# Editing a nanobody against the copper chaperone CopZ

The target, CopZ from Gracilimonas: MKTLTKTILRSDELNCPSCVNNIESNLNSMEGIEKATVKFNSGKIEVDHNPELVTEDDLLAAVQQSGYSATVSPF

The starting binder, a 114-residue nanobody: QVQLVETGGGLVQPGGSLRLSCTASGFTFDKSAMTWYRQAPGKQRELVAVILARLGTTNYTDSVRGRFTISRDNTKNMVYLQMNSLKPEDTAVYYCNVPSNESWGQGTQVTVSS

A model of the two together, with the target as the first chain:
């Protein structure tokens, strides 16, 4: 069984409810992602994923594909 | 430091094809998603295609879906963009990049004109 890890991304561009839905829908559709949750008020995107299937760069790419800039954050 | 060199651009007639290449160095290629962007004169740079690091899953902006194919060769640290059925609106400078890198290479010019 593969171990899940949690990656936290931050974006300063999360300023509407549709932003949340777009990002969560895109991320949650990806193989290797267990759960993605956007914290609208803090601008954090929390992702539980299998790092052997989805890397941190893969997560950044997916958020960028949704139209938003983001960075990996330790918290 | 990340280095990205785009090649393969040129002048082509509508309906034609081109294959772009991106040689990458200065990072762990097999852990990085790879992207192609383009920028037409007077427009913002836009994402064209993505290929993920582990599963190799691809995705495309709607205007190129079905015409462009992104691929990668991890043994050569290269990324490709096969562009078929080219249209004048595909005219742009094309760039490859990785999601975490803020620096851009010189790009390669693609011009689709009769």
């Amino acid at each position: 069984m593969k171990t899940l890890t949690k990656t936290i991304l931050r974006s300063d561009e999360l300023n509407c409810p549709s932003c949340v839905n777009n990002i969560e829908s895109n991320l949650n559709s990806m193989e290797g992602i267990e759960k993605a949750t956007v914290k609208f008020n803090s601008g954090k995107i929390e992702v539980d994923h299998n790092p052997e299937l989805v890397t941190e760069d893969d997560l950044l790419a997916a958020v960028q594909q949704s139209g938003y800039s983001a960075t990996v954050s330790p918290f | 430091q990340v280095q990205l060199v785009e090649t393969g651009g040129g002048l082509v007639q509508p309906g034609g094809s081109l294959r772009l290449s991106c040689t990458a160095s200065g990072f762990t290629f097999d852990k990085s998603a790879m992207t192609w962007y383009r920028q037409a004169p007077g427009k913002q740079r836009e994402l064209v295609a993505v290929i993920l690091a582990r599963l190799g899953t691809t995705n495309y902006t709607d205007s190129v879906r079905g015409r462009f194919t992104i691929s990668r060769d991890n043994t050569k640290n290269m990324v490709y963009l096969q562009m078929n059925s080219l249209k004048p609106e595909d005219t742009a400078v094309y760039y490859c990049n990785v999601p975490s890198n803020e620096s851009w290479g010189q790009g390669t010019q693609v011009t689709v004109s009769s």

The site is an acidic helical stretch of the target, E56 to Q65, flanked by loops carrying M30, E31 and P51 to T55. Numbering runs sequentially along each chain, not by an antibody scheme.

The binder's CDR1 hydrogen bonds to target T55 and D57. CDR2 reaches across from target E31 and L53 to D58 and Q65, while P99 in CDR3 rests on the helix.

Every structure and binding outcome here is a computer prediction, with nothing measured. Each round edits the template, the best binder so far.

## Round 1: P99->E

Does P99->E damage the interface?

Prediction: Yes, binding likely suffers badly.

Binder P99 lies against target D57, L60 and A61, and its backbone hydrogen bonds to Q64. With glutamate, the model cannot place the binder reliably. A negative charge may be unwelcome beside this acidic helix.

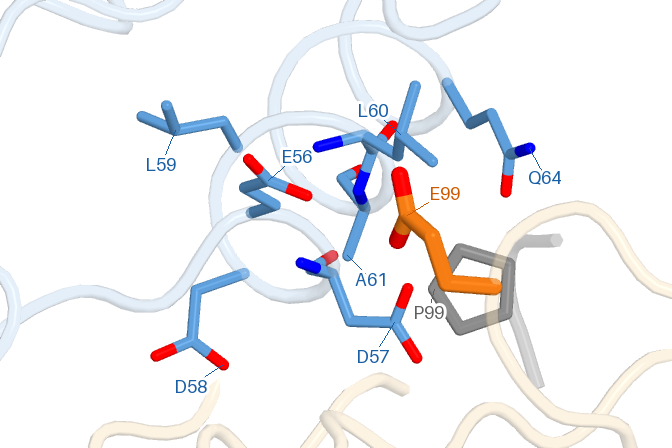
P99->E laid onto the template's pose near target D57, L60 and A61, with the old side chain gray, the new one orange and target residues blue. Here and below, any dashes link polar atoms that lie close in one sampled model; a bond that most other predictions lack is treated as absent in the text.

## Round 2: N59->L

Does N59->L retain, exceed or fall short of the template's binding?

Prediction: It roughly retains it.

Leucine gives up asparagine's hydrogen bond to target Q65 but touches both Q65 and A62. Binder L47, V50 and Y60 add contacts with target Q64 or Q65. The gains may simply offset the loss, and the template stays.

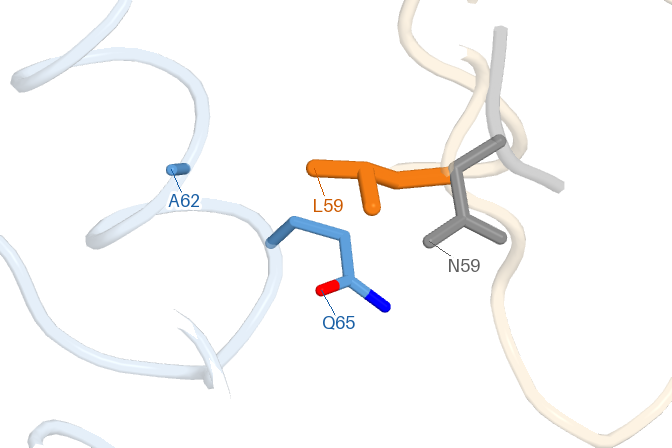
N59->L beside target A62 and Q65.

## Round 3: N59->W

After N59->W, does binding go down?

Prediction: No, it goes up.

Tryptophan also drops the hydrogen bond and stays against target Q65, while binder L47 reaches Q64. Leucine produced that L47 contact too, so the advantage more plausibly comes from a broad ring covering the glutamine. W59 joins the template.

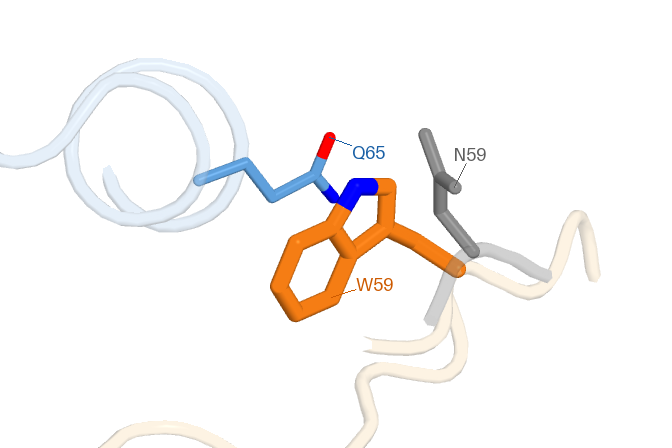
N59->W beside target Q65.

## Round 4: L52->Y and R54->K

Would L52->Y with R54->K raise or lower binding?

Prediction: Raise it, most likely.

Binder L52 touches only target D58. Tyrosine spreads over M30, D58, A61 and A62, and hydrogen bonds to Q65 and the A62 backbone. K54 keeps arginine's contacts with target E52, L53 and T55.

Elsewhere, binder S32 settles against target D57 and L47 leaves Q64. The contacts point toward tyrosine, though this round cannot separate the edits. Both carry forward.

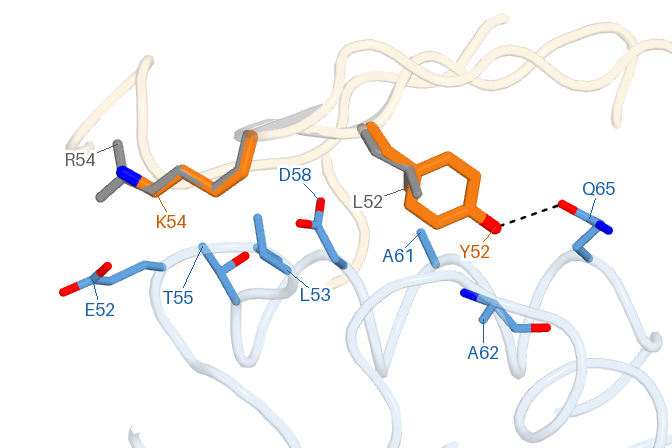
L52->Y and R54->K among target E52, L53, T55, D58, A61, A62 and Q65.

## Round 5: P99->H

Is P99->H likely to strengthen binding?

Prediction: No, it probably weakens it sharply.

Proline's fit against target D57, L60 and A61 gives way to an uncertain pose. Histidine carries no negative charge, so repulsion alone seems unable to explain this position's sensitivity.

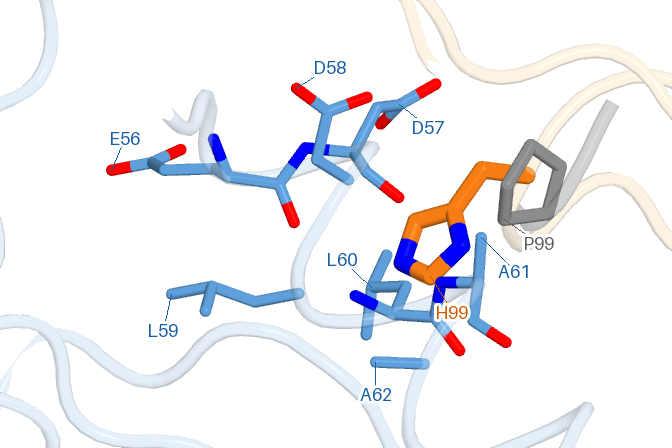
P99->H laid onto the template's pose near target D57, L60 and A61.

## Round 6: Y52->I

Does Y52->I harm the interface?

Prediction: Yes, binding likely suffers.

Isoleucine keeps only target D58, losing M30, A61, A62 and both hydrogen bonds. It apparently lacks the reach and polar tip this spot rewards. Since K54 is unchanged, the result supports a contribution from tyrosine itself.

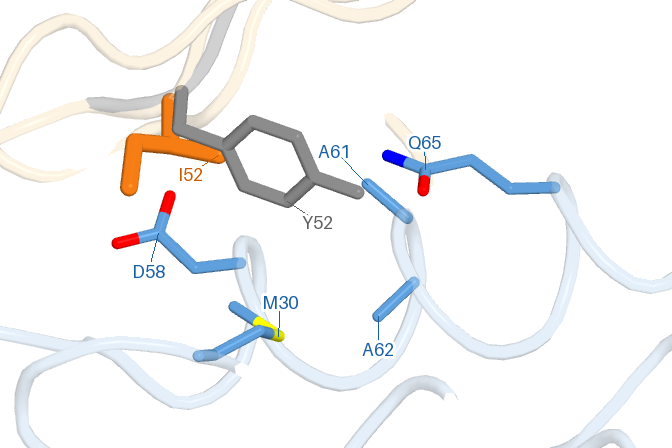
Y52->I near target M30, D58, A61, A62 and Q65.

## Round 7: Y52->W

Does Y52->W match, beat or trail the template?

Prediction: It trails by a wide margin.

Tryptophan covers the same four target residues, but trades the hydrogen bonds to A62 and Q65 for one to the D58 backbone. The missing hydroxyl may matter. Yet isoleucine lacks it too and costs less, so the larger ring may also fit awkwardly.

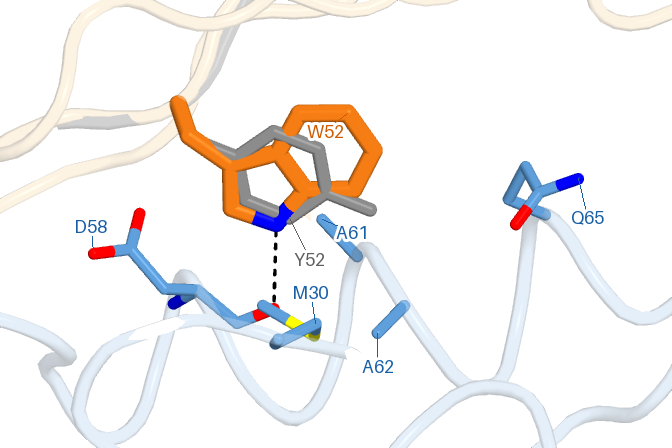
Y52->W near target M30, D58, A61, A62 and Q65.

## Round 8: A33->T and L55->V

With A33->T and L55->V, does binding drop?

Prediction: Yes, steeply.

In the template, A33 grazes target D57, D58 and A61, while L55 rests on target E31 and L53. The variant yields no dependable pose. Threonine might crowd the helix, or valine might be too short for the loops.

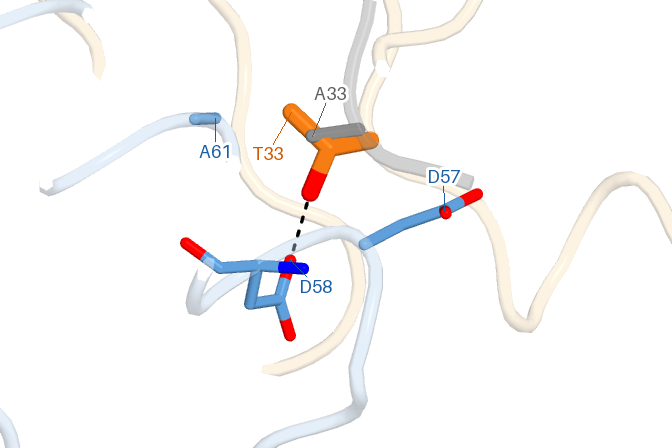
A33->T beside target D57, D58 and A61.

## Round 9: P99->L

Should P99->L raise or lower binding?

Prediction: Lower it greatly, most likely.

Leucine might seem a natural partner for target L60 and A61, but the model again finds no convincing arrangement. Proline probably offers more than a nonpolar surface, since its ring also restrains the backbone.

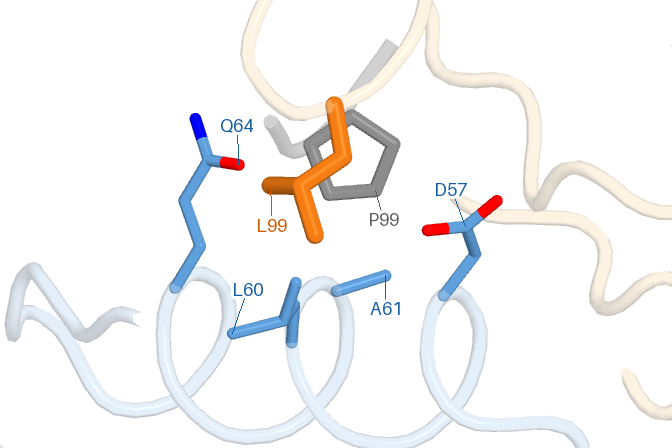
P99->L near target D57, L60, A61 and Q64.

## Round 10: A53->N and L55->R

Are A53->N and L55->R likely to strengthen binding?

Prediction: No, they probably weaken it a great deal.

Binder N53 keeps alanine's backbone hydrogen bond to target D58. R55 loses target L53 and only brushes E31, forming no salt bridge. Binder K54 also lets go of target E52 and T55. The grip on these loops seems to loosen, though either edit could be responsible.

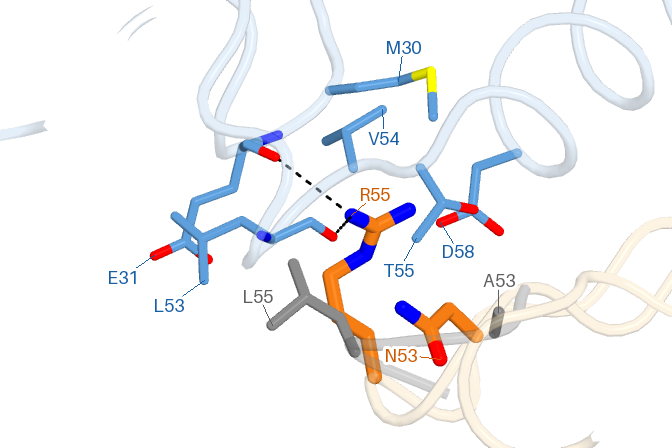
A53->N and L55->R near target E31, L53, T55 and D58.

## Round 11: L55->I

Does L55->I hurt the interface?

Prediction: Yes, binding likely declines.

Isoleucine touches target E31 and L53 just as leucine does, so the contacts do not explain the decline. Branching closer to the backbone may fit less well.

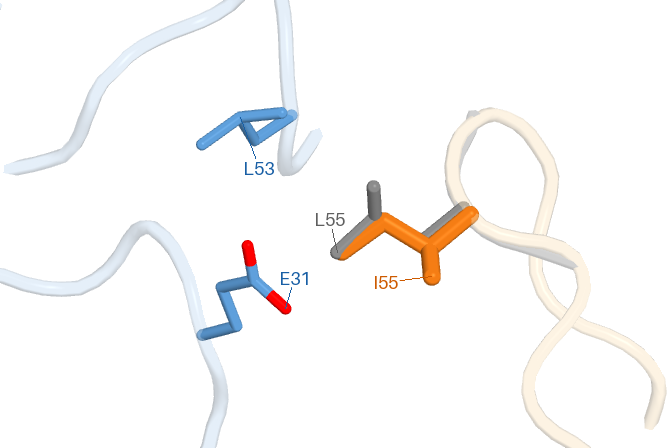
L55->I beside target E31 and L53.

## Round 12: P99->M

Does P99->M retain, exceed or fall short of the template's binding?

Prediction: It falls far short.

Methionine lies against target D57, L60, A61 and Q64, but the backbone hydrogen bond to Q64 disappears. Binder S32 also loses its hold on target D57. A longer, flexible side chain may unsettle its neighbors.

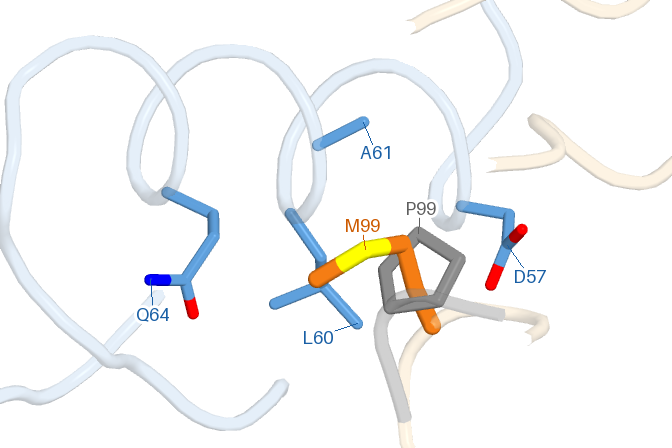
P99->M beside target D57, L60, A61 and Q64.

## Round 13: Y52->G and P99->Y

After Y52->G and P99->Y, does binding go down?

Prediction: Yes, a long way.

Glycine removes the ring spanning target M30 to A62, while tyrosine puts bulk where proline meets the helix. No trustworthy pose emerges. Both positions have been sensitive alone, so the blame cannot be divided.

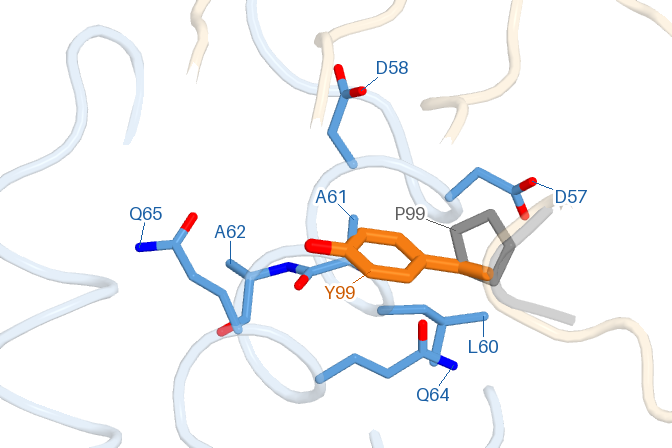
P99->Y laid onto the template's pose near target D57, L60, A61 and Q64.

## Round 14: A33->S and W59->N

Would A33->S with W59->N raise or lower binding?

Prediction: Lower it substantially, most likely.

Binder S33 turns a glancing touch into contact with target D57 and hydrogen bonds to D58. N59 restores its bond to target Q65. However, tryptophan's ring is gone, and binder Y52 loses both its hydrogen bonds. The new bonds seem a poor trade, although serine's own effect remains unknown.

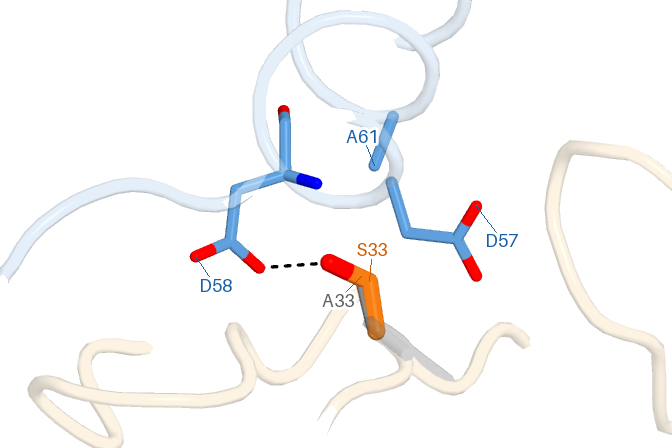
A33->S beside target D57, D58 and A61.

## Round 15: S32->H

Is S32->H likely to strengthen binding?

Prediction: No, it probably weakens it.

Like serine, histidine touches and hydrogen bonds to target D57. The contacts offer no explanation, though a small side chain may sit more comfortably here.

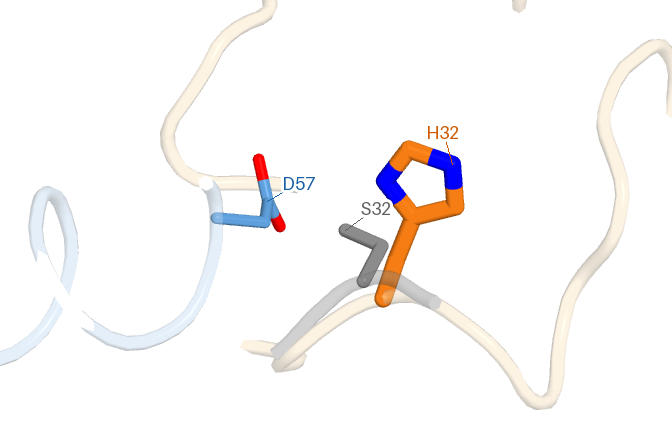
S32->H beside target D57.

## Round 16: S100->R

Does S100->R damage the interface?

Prediction: No, it likely benefits binding.

Binder S100 only skims target D57 and L60. Arginine lies against both and forms salt bridges with E56 and D57. Its long stem and positive tip plausibly suit a spot where a leucine adjoins two acids. R100 joins the template.

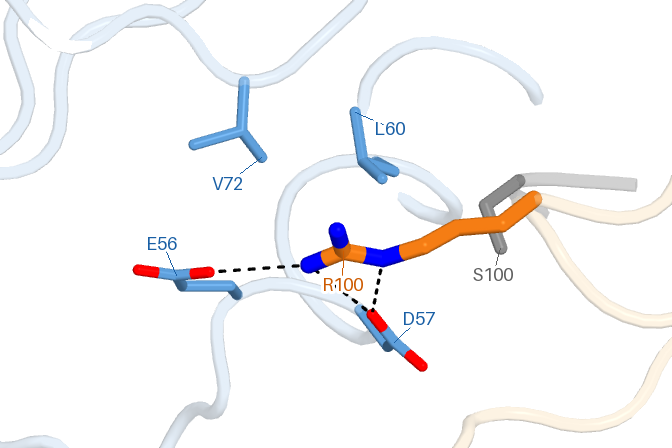
S100->R near target E56, D57, L60 and V72.

## Round 17: W59->Q and R100->K

Do W59->Q and R100->K match, beat or trail the template?

Prediction: They trail it.

Binder K100 keeps both salt bridges and the contact with target L60, but no longer lies snugly against D57. Q59 still touches target Q65 and adds a hydrogen bond to N26.

Binder Y37, L47 and V50 gain contacts with target Q64 or Q65, while Y52 loses its bond to Q65. Either edit could account for the decline, and neither is kept.

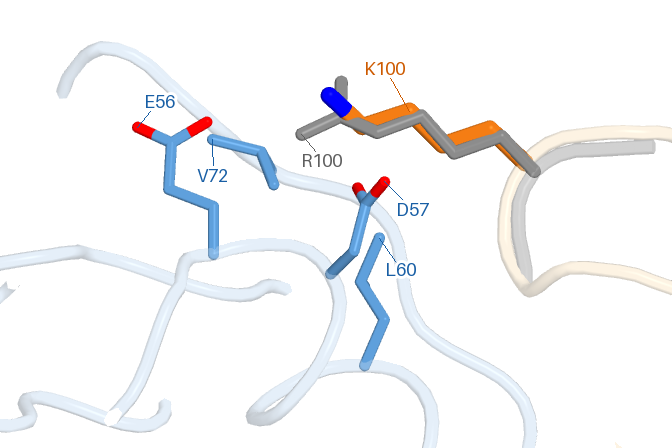
R100->K near target E56, D57, L60 and V72.

## The overall best design

The round 16 template is the best, carrying L52->Y, R54->K, N59->W and S100->R: QVQLVETGGGLVQPGGSLRLSCTASGFTFDKSAMTWYRQAPGKQRELVAVIYAKLGTTWYTDSVRGRFTISRDNTKNMVYLQMNSLKPEDTAVYYCNVPRNESWGQGTQVTVSS

Its predicted binding is far better than the starting binder's, and confidence in the modelled interface is moderate.

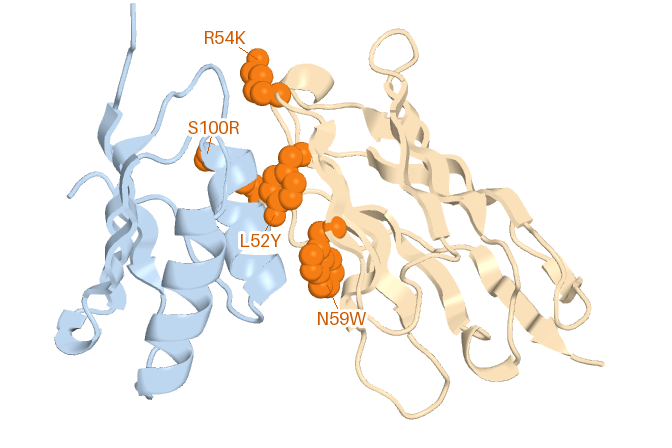
The final complex, with the target pale blue, the binder pale orange and side chains that differ from the start as orange spheres.

## What CopZ wants from a binder

The predictions favor tyrosine at binder position 52, covering target M30, D58, A61 and A62 while hydrogen bonding to A62 and Q65. They favor tryptophan at 59 against target Q65, and arginine at 100 to pair with target E56 and D57.

They also favor keeping proline at 99 on the helix, serine at 32 beside target D57, and leucine at 55 against target E31 and L53. Binder K31 and A53 supply backbone hydrogen bonds to target T55 and D58. Lysine at 54 fits, but has no isolated benefit.

Above all, the predictions argue against replacing P99, where every substitute fares far worse. They also discourage isoleucine or tryptophan at 52, isoleucine at 55 and histidine at 32. Changes at 33 and 53 appear only in losing pairs, so their own effects remain open. Extra hydrogen bonds are no guarantee of better predicted binding, particularly when Y52 loses its own.